A tryptophan on a loop of the target, a DUF2846 domain-containing protein from Pseudomonadota, marks the site where a 90-residue minibinder is modelled to bind. Every structure and every change in binding described here is computed, not measured.

Target: MKELDMSNIPRRAALLGLAGFAVLGAGCMTKPLRPANADGTYCYRIGKSYRPKLTCTPGAIPSAQAEAQARDFGGVGDRVTVYLVRKRWGDTGFVIPVSTPGVQTVDTVPETFARLRLAPGAHVLTATWPEGTTSLEVSGKAGDVLVVEVIGQIWAWGSKYRLEPGTIDDARERTRNLRLVADVG

Starting binder: MEIIKAKKYEYDDNGELLLRMVMELIKDDEDEDESIIIMYLYNDKDELIMKQKIDADGYLEVEGEFNDDLREIVKEMYEELWDEVMKYIR

The two are predicted to dock like this:
């Protein structure tokens, strides 16, 4: 057990208390890579056997070949490549669209990733959910590869999503067993 | 099983205790999907006024309530503790 104290006078660093910390074999529990449905859509299944729910892409996902190639996190010489990585912990399990002008909207599903190829320069990515919107500006030059994490947080009075810059190394590790749900731009 | 506990005290302008929040991440070593987060909110008399339990799927159970005037303070406390415990989940 770790105990963190983040008391406010003004905002002191949290104190950590530990009781029974089992660490770090890096052998993270990962779910098997689930196949796409017969109609080409992909559903993330969540929940216990007595209350399962599915969160599904609205349309067919990219090919297995595009997915395998996307896991290289490679750029192309005349574009900025943006990867979206959707986390799931604390998530409401909604399909969350992420848009930027001039590019097909990406409908994200928990524990998946997506690839966008954009013109060089600045772009504003916007995520939208029933209770709000959030935006993040990204920019890059030709050949750049950027990562943006889609992160949900639920509490008693609603839900919040945010978009945050991520790193290629973390994204590559995280997406090893995730489905690519969109490849646009 | 690993338990990560984070806590935060909030004080009024006179330095007297206003609220105490405790957030526990109870990690299942074999299946992260079985992990849960429980948040406890206590008033200045150390009385539990709200409890929230959430699992990996976002299934939410809530008991109790607090004065709506405190919503923004409670939200800040919640977000801070949430971000801290999330460092221990991949």
């Amino acid at each position: 057990m770790k105990e963190l104290d983040m008391s406010n006078i003004p905002r002191r660093a949290a104190l950590l208390g530990l009781a029974g910390f089992a660490v770090l074999g890096a052998g993270c529990m990962t779910k098997p890579l689930r196949p796409a449905n017969a109609d080409g859509t992909y559903c993330y299944r969540i929940g216990k056997s007595y209350r399962p729910k599915l969160t599904c892409t609205p349309g067919a996902i990219p090919s297995a070949q595009a997915e395998a190639q996307a896991r290289d996190f490679g750029g192309v010489g005349d574009r900025v490549t943006v990867y979206l990585v959707r986390k799931r912990w604390g998530d409401t399990g909604f399909v969350i669209p992420v848009s930027t002008p001039g590019v097909q909207t990406v409908d994200t599903v928990p524990e998946t990733f997506a690839r966008l190829r954009l013109a060089p320069g600045a772009h504003v990515l916007t995520a939208t959910w029933p209770e709000g919107t959030t935006s993040l500006e990204v920019s890059g030059k030709a050949g750049d590869v950027l990562v943006v994490e889609v992160i949900g947080q639920i509490w008693a009075w609603g839900s919040k999503y945010r978009l945050e810059p991520g790193t290629i190394d973390d994204a590559r590790e995280r997406t090893r067993n995730l489905r690519l749900v969109a490849d646009v731009g | 099983m690993e338990i990560i506990k984070a806590k935060k005290y909030e004080y009024d302008d006179n330095g007297e205790l206003l609220l105490r929040m405790v957030m526990e991440l109870i990690k299942d070593d074999e299946d992260e999907d079985e992990s849960i987060i429980i948040m406890y909110l206590y008033n200045d008399k150390d009385e539990l006024i709200m409890k929230q339990k959430i699992d990996a799927d976002g299934y939410l159970e809530v008991e109790g309530e607090f004065n709506d005037d405190l919503r923004e303070i409670v939200k800040e406390m919640y977000e801070e503790l949430w971000d801290e415990v999330m460092k221990y989940i991949r």

That tryptophan, Trp89, meets the binder's Ser35, Ile37, Ala56, Trp82, Met86 and Ile89. The target's Trp155 and Trp157 contact the binder's sheet and helix, while its N-terminal residues pair with the binder's first strand. Each step changes the best design so far and is compared with it.

## Step 1: E65G/V74A

E65G/V74A gives an equivalent binder in the prediction. The binder's loop position 65 has no steady target contact as either glutamate or glycine. On the helix, Val74 only grazes the target's Trp155, whereas the smaller alanine packs against it in a shifted pose. Binder Arg90 loses its salt bridge to target Glu173. Neither change is kept.

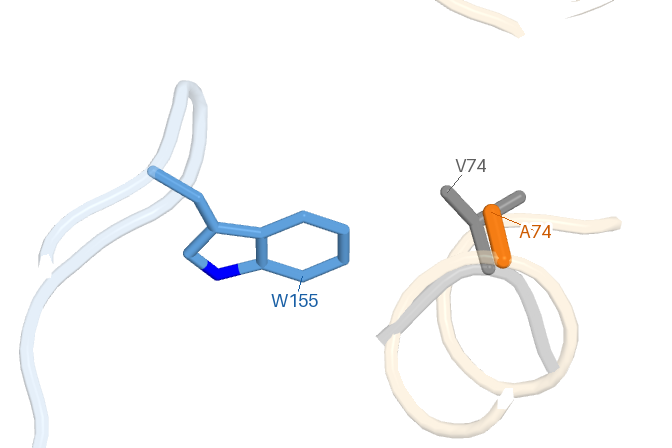
V74A near target Trp155, with the old binder laid onto the new pose, the old side chain gray, the new one orange and target residues blue. In every panel, a dashed line is a polar contact in that particular model; the discussion ignores those that don't recur across predictions.

## Step 2: D57V/R90H

With D57V/R90H, predicted target engagement is reduced. The binder's loop residue Asp57 had packed against target Ile46 and Gly47 and hydrogen-bonded to the Gly47 backbone, while Arg90 paired with target Glu173. Valine has no polar side chain and histidine is mostly uncharged, so either could cost a polar contact. The variant has no reliable pose in which to check this, and it is dropped.

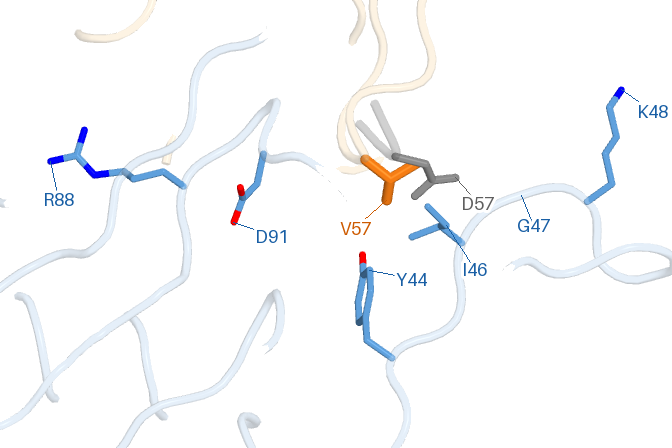
D57V with target Tyr44, Ile46, Gly47, Lys48, Arg88 and Asp91.

## Step 3: E30L/I89L

E30L/I89L retains the predicted affinity. Binder loop position 30 goes from no steady contact to brushing target Met29. At binder position 89, leucine packs against the target's Trp89 as isoleucine did, suggesting that either hydrocarbon shape suits the ring. A salt bridge from binder Asp55 to target Lys48 disappears without evident cost. The starting design stays.

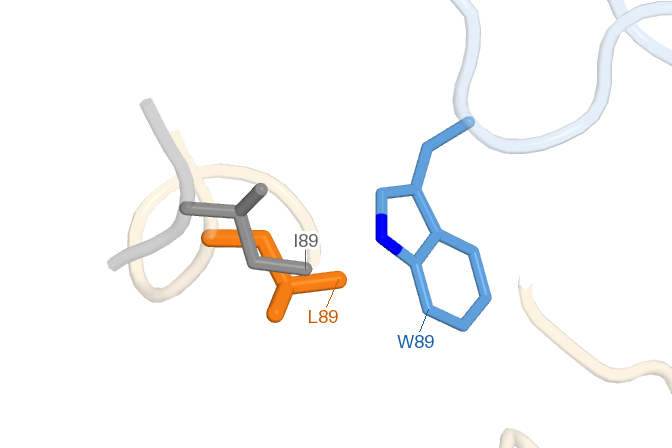
I89L beside the target's Trp89.

## Step 4: E30D

The sequence containing E30D is expected to bind about as tightly as before. The change shortens a binder loop side chain while preserving its negative charge. Neither version holds a steady contact with the target, so there is little to gain or lose, and Glu30 stays.

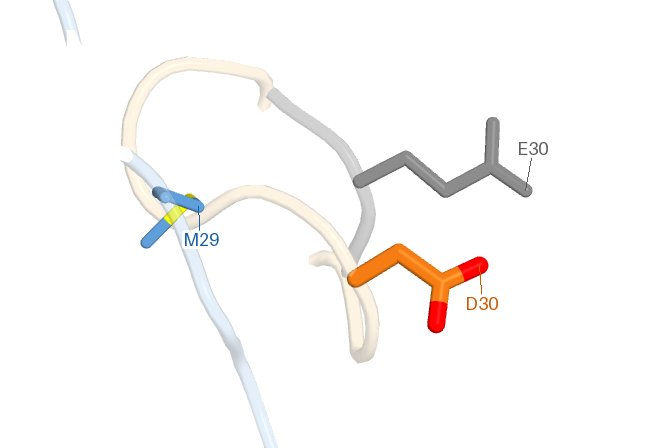
E30D with target Met29.

## Step 5: I37Y

For I37Y, computed affinity is essentially unaltered. On the binder's third strand, tyrosine takes over isoleucine's packing against target Trp89. The pose shifts and binder Asp55 loses its salt bridge to target Lys48. An aromatic ring apparently fits here but offers no net advantage, so it is not kept.

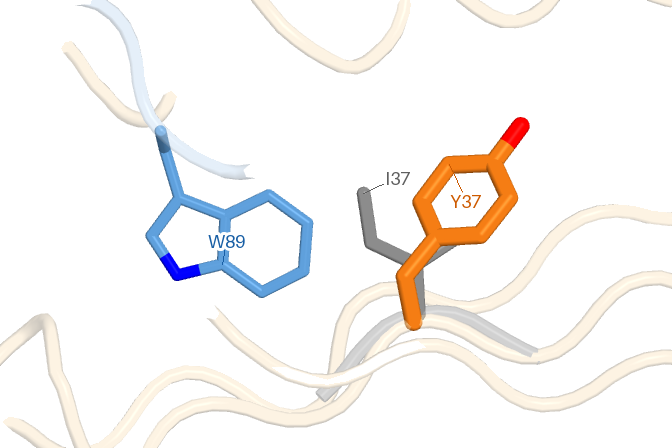
I37Y beside target Trp89, with the old binder laid onto the new pose.

## Step 6: K5A

The K5A variant comes out as an equivalent binder in the model. Like lysine, alanine on the binder's first strand makes backbone hydrogen bonds with target Lys2 and Leu4 and packs against Glu3. Strand pairing uses main-chain atoms, which probably makes the long side chain dispensable. Elsewhere, binder Trp82 loses its packing on target Trp89, and binder Arg90 its salt bridge to Glu173. The change is set aside.

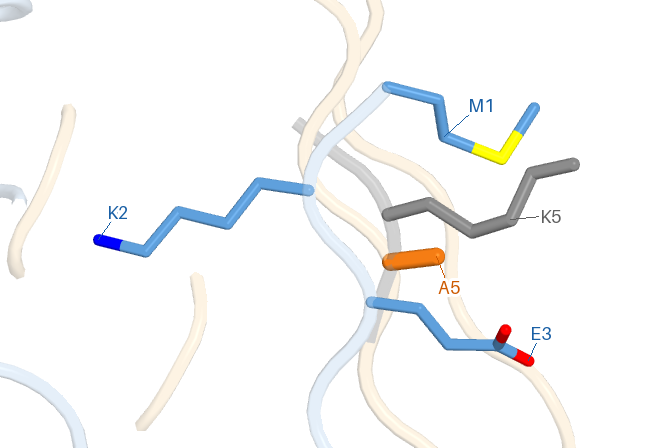
K5A with target Met1, Lys2 and Glu3.

## Step 7: E30Y/D31N

E30Y/D31N leaves predicted engagement comparable to that of the starting design. It removes two negative charges from a binder loop, at positions with no steady target contact before or after. Nearby, binder Asp33 gains packing against target Lys31, while the binder's Arg90 again loses its bridge to Glu173. Neither change is carried forward.

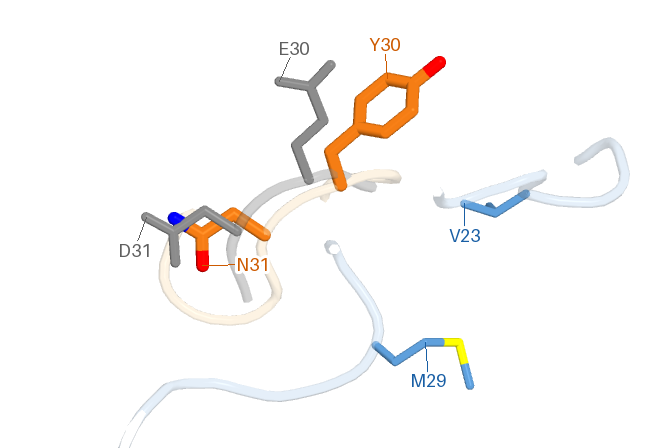
E30Y/D31N with target Val23 and Met29.

## Step 8: L60I/E79I

With L60I/E79I, predicted affinity improves. On the binder's fifth strand, Leu60 packed against target Ile154 and Trp155, and isoleucine now contacts Trp155 and Ala156. On the helix, Glu79 formed a salt bridge with target Lys160, and isoleucine instead packs against Gln153 and Trp155.

As the pose shifts, binder Asp57 gains a backbone hydrogen bond with target Thr92, and binder Asp83 a hydrogen bond to Gln153. The binder loses its salt bridges from Asp33 to Arg88 and from Asp55 to Lys48, along with Tyr78's packing on Gln153. Nonpolar cover around Trp155 plausibly outweighs these losses, though neither change can be credited alone. Both enter the best design so far.

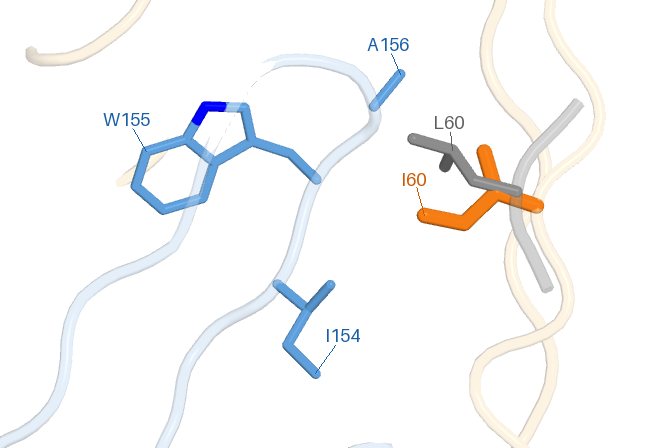
L60I with target Ile154, Trp155 and Ala156.

## Step 9: V62W/Y78M

The sequence containing V62W/Y78M is predicted to bind more loosely. On the binder's fifth strand, tryptophan packs against target Ala156, which valine only grazed. On the helix, Tyr78 packed against target Trp155 and hydrogen-bonded to the Ile154 backbone. Methionine contacts Trp155 and Trp157 but has no hydroxyl for that bond.

The shifted pose adds contacts, including a hydrogen bond from binder Asp57 to target Tyr44. The missing hydroxyl or the bulk of Trp62 may outweigh them. Both changes are discarded.

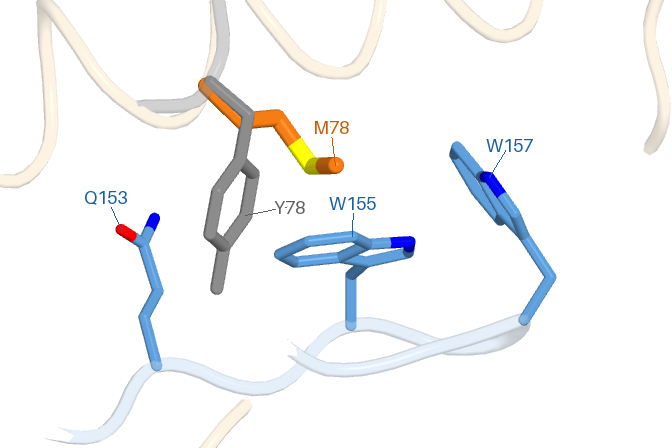
Y78M with target Gln153, Trp155 and Trp157, the old binder laid onto the new pose.

## Step 10: R71F

For R71F, modelled affinity is compromised. Arg71, on the binder's helix, packed against target Trp157 and hydrogen-bonded to its backbone. Phenylalanine packs against both Trp155 and Trp157 but cannot make that bond.

The pose shifts, gaining salt bridges to target Arg51 and Arg88. However, binder Val74 leaves Trp157, Ile79 leaves Trp155, and Asp57 loses its bond with Thr92. The rigid ring may disturb how the helix sits against the target's tryptophans. Arg71 stays.

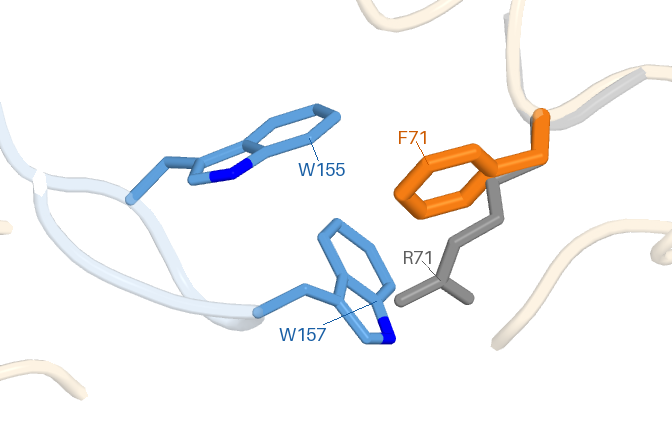
R71F with target Trp155 and Trp157, the old binder laid onto the new pose.

## Step 11: R71K

R71K yields a predicted equivalent of the best design so far. In a shifted pose, the binder's lysine still packs against target Trp157 but lacks arginine's hydrogen bond. Loss of that bond alone is therefore unlikely to explain the phenylalanine result. A flexible, positively charged side chain seems to suit this spot beside an aromatic ring. Arginine is retained.

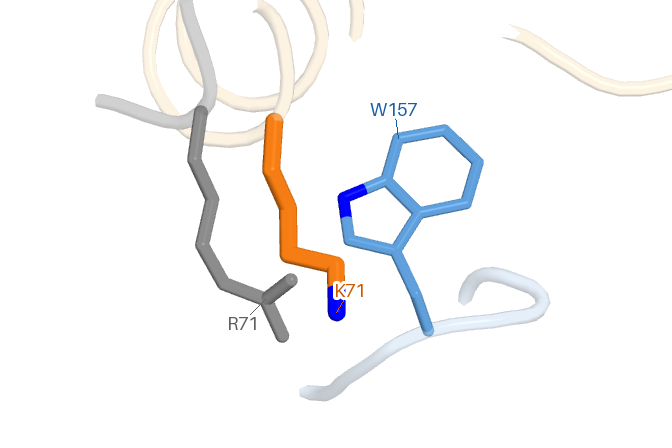
R71K beside target Trp157.

## Step 12: K7I/R90Y

K7I/R90Y reduces predicted engagement. On the binder's first strand, Lys7 packed against target Asp5, whereas isoleucine makes no steady contact. The binder's terminal Arg90 had a salt bridge with target Asp170, despite lying near the like-charged Arg174. Tyrosine instead packs against target Lys87, Trp89 and Arg174 and hydrogen-bonds to the backbone of Arg88 and Trp89.

The shifted pose gains salt bridges elsewhere, but binder Glu32 and Asp57 lose backbone hydrogen bonds with Trp89 and Thr92, and Val74 leaves Trp157. Removing a positive charge near a target aspartate could hurt at either position. Neither change is kept.

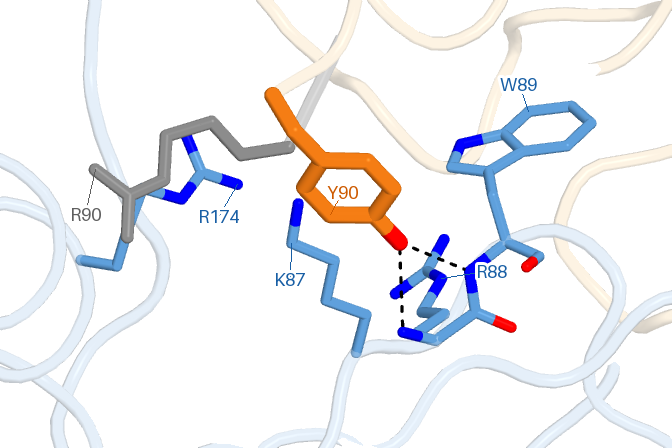
R90Y with target Lys87, Arg88, Trp89 and Arg174, the old binder laid onto the new pose.

## Step 13: I37M

With I37M, computed affinity rises. This binder strand position packs against target Trp89 before and after. Methionine is unbranched and flexible, so it may follow the ring's surface better than isoleucine, or than the tyrosine tried in the starting design. The pose also shifts, adding packing between binder Tyr78 and target Ile154 while binder Lys7 loses its packing on Asp5. Met37 joins the best design so far.

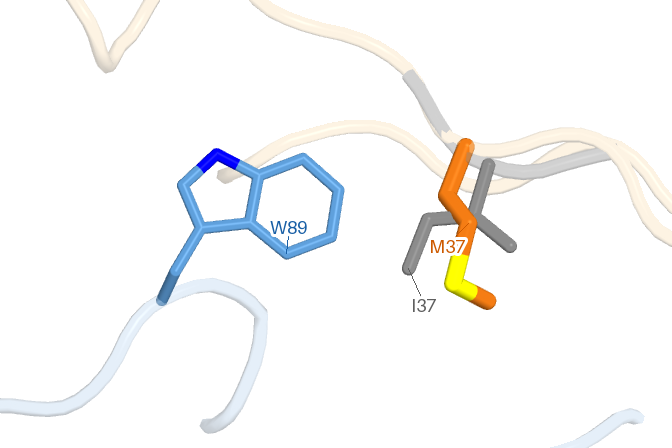
I37M beside target Trp89.

## Step 14: W82Y

The sequence containing W82Y is expected to bind more loosely. Trp82, on the binder's helix, spanned target Trp89 and Gln153, but the smaller tyrosine reaches only Gln153. In the shifted pose, binder Ile79 loses its contacts with Gln153 and Asp57 its bond with Thr92, while Tyr59 and Ile60 gain packing on target Gly47 and Ile154.

Trp82's contact with Trp89 also vanished in step 6 without a predicted penalty, so the cost here may lie in the wider rearrangement. Tryptophan stays.

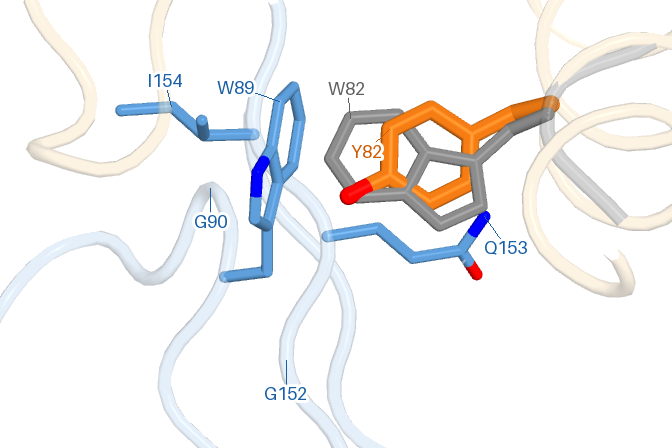
W82Y with target Trp89, Gly90, Gly152, Gln153 and Ile154.

## Step 15: V74A

For V74A, predicted affinity is improved. Val74, on the binder's helix, packed against target Trp157, while alanine has no steady target contact. The pose shifts, and binder Asp57 exchanges its backbone hydrogen bond with Thr92 for a hydrogen bond to Tyr44.

These contacts do not clearly explain the gain, although alanine favors helices and its small size may let this one settle better. In step 1, paired with E65G in the starting design, the same change brought no predicted benefit, so context appears to matter. It is now kept.

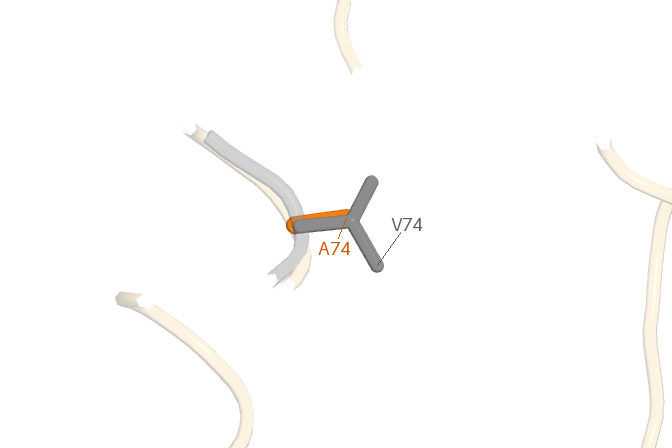
V74A, with the old binder laid onto the new pose and no target residue close enough to draw.

## What the target wants

The best design overall carries I37M/L60I/V74A/E79I. It is predicted to bind far better than the starting design, with a confidently modelled interface.

Final binder: MEIIKAKKYEYDDNGELLLRMVMELIKDDEDEDESIMIMYLYNDKDELIMKQKIDADGYIEVEGEFNDDLREIAKEMYIELWDEVMKYIR

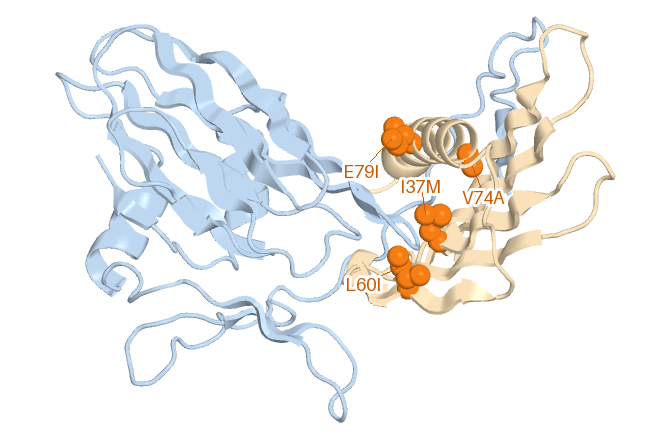
The whole final complex, with the target pale blue, the binder pale orange and side chains that differ from the start as orange spheres.

The predictions favor well-fitted nonpolar packing around the target's tryptophans. At Trp89, that means flexible methionine at binder position 37, tryptophan at 82, and isoleucine or leucine at 89. At Trp155, they favor binder Ile60 and Ile79, tested only together, with Tyr78 hydrogen-bonding to the neighboring Ile154 backbone. Near Trp157, they favor arginine or lysine at binder position 71 and a small alanine at 74.

The binder's first strand pairs with the target's N-terminus through its backbone and tolerates alanine at position 5, while loop position 30 accepts varied side chains. Binder Asp57 and Arg90 supply polar contacts to target Tyr44 and to Asp170 and Glu173. They seem worth preserving, though the evidence comes only from paired changes.

The predictions disfavor phenylalanine at binder position 71, tyrosine at 82, and the pairs D57V/R90H, V62W/Y78M and K7I/R90Y. Extra contacts alone are a poor guide, since several variants add salt bridges or aromatic packing and are still predicted to bind more weakly.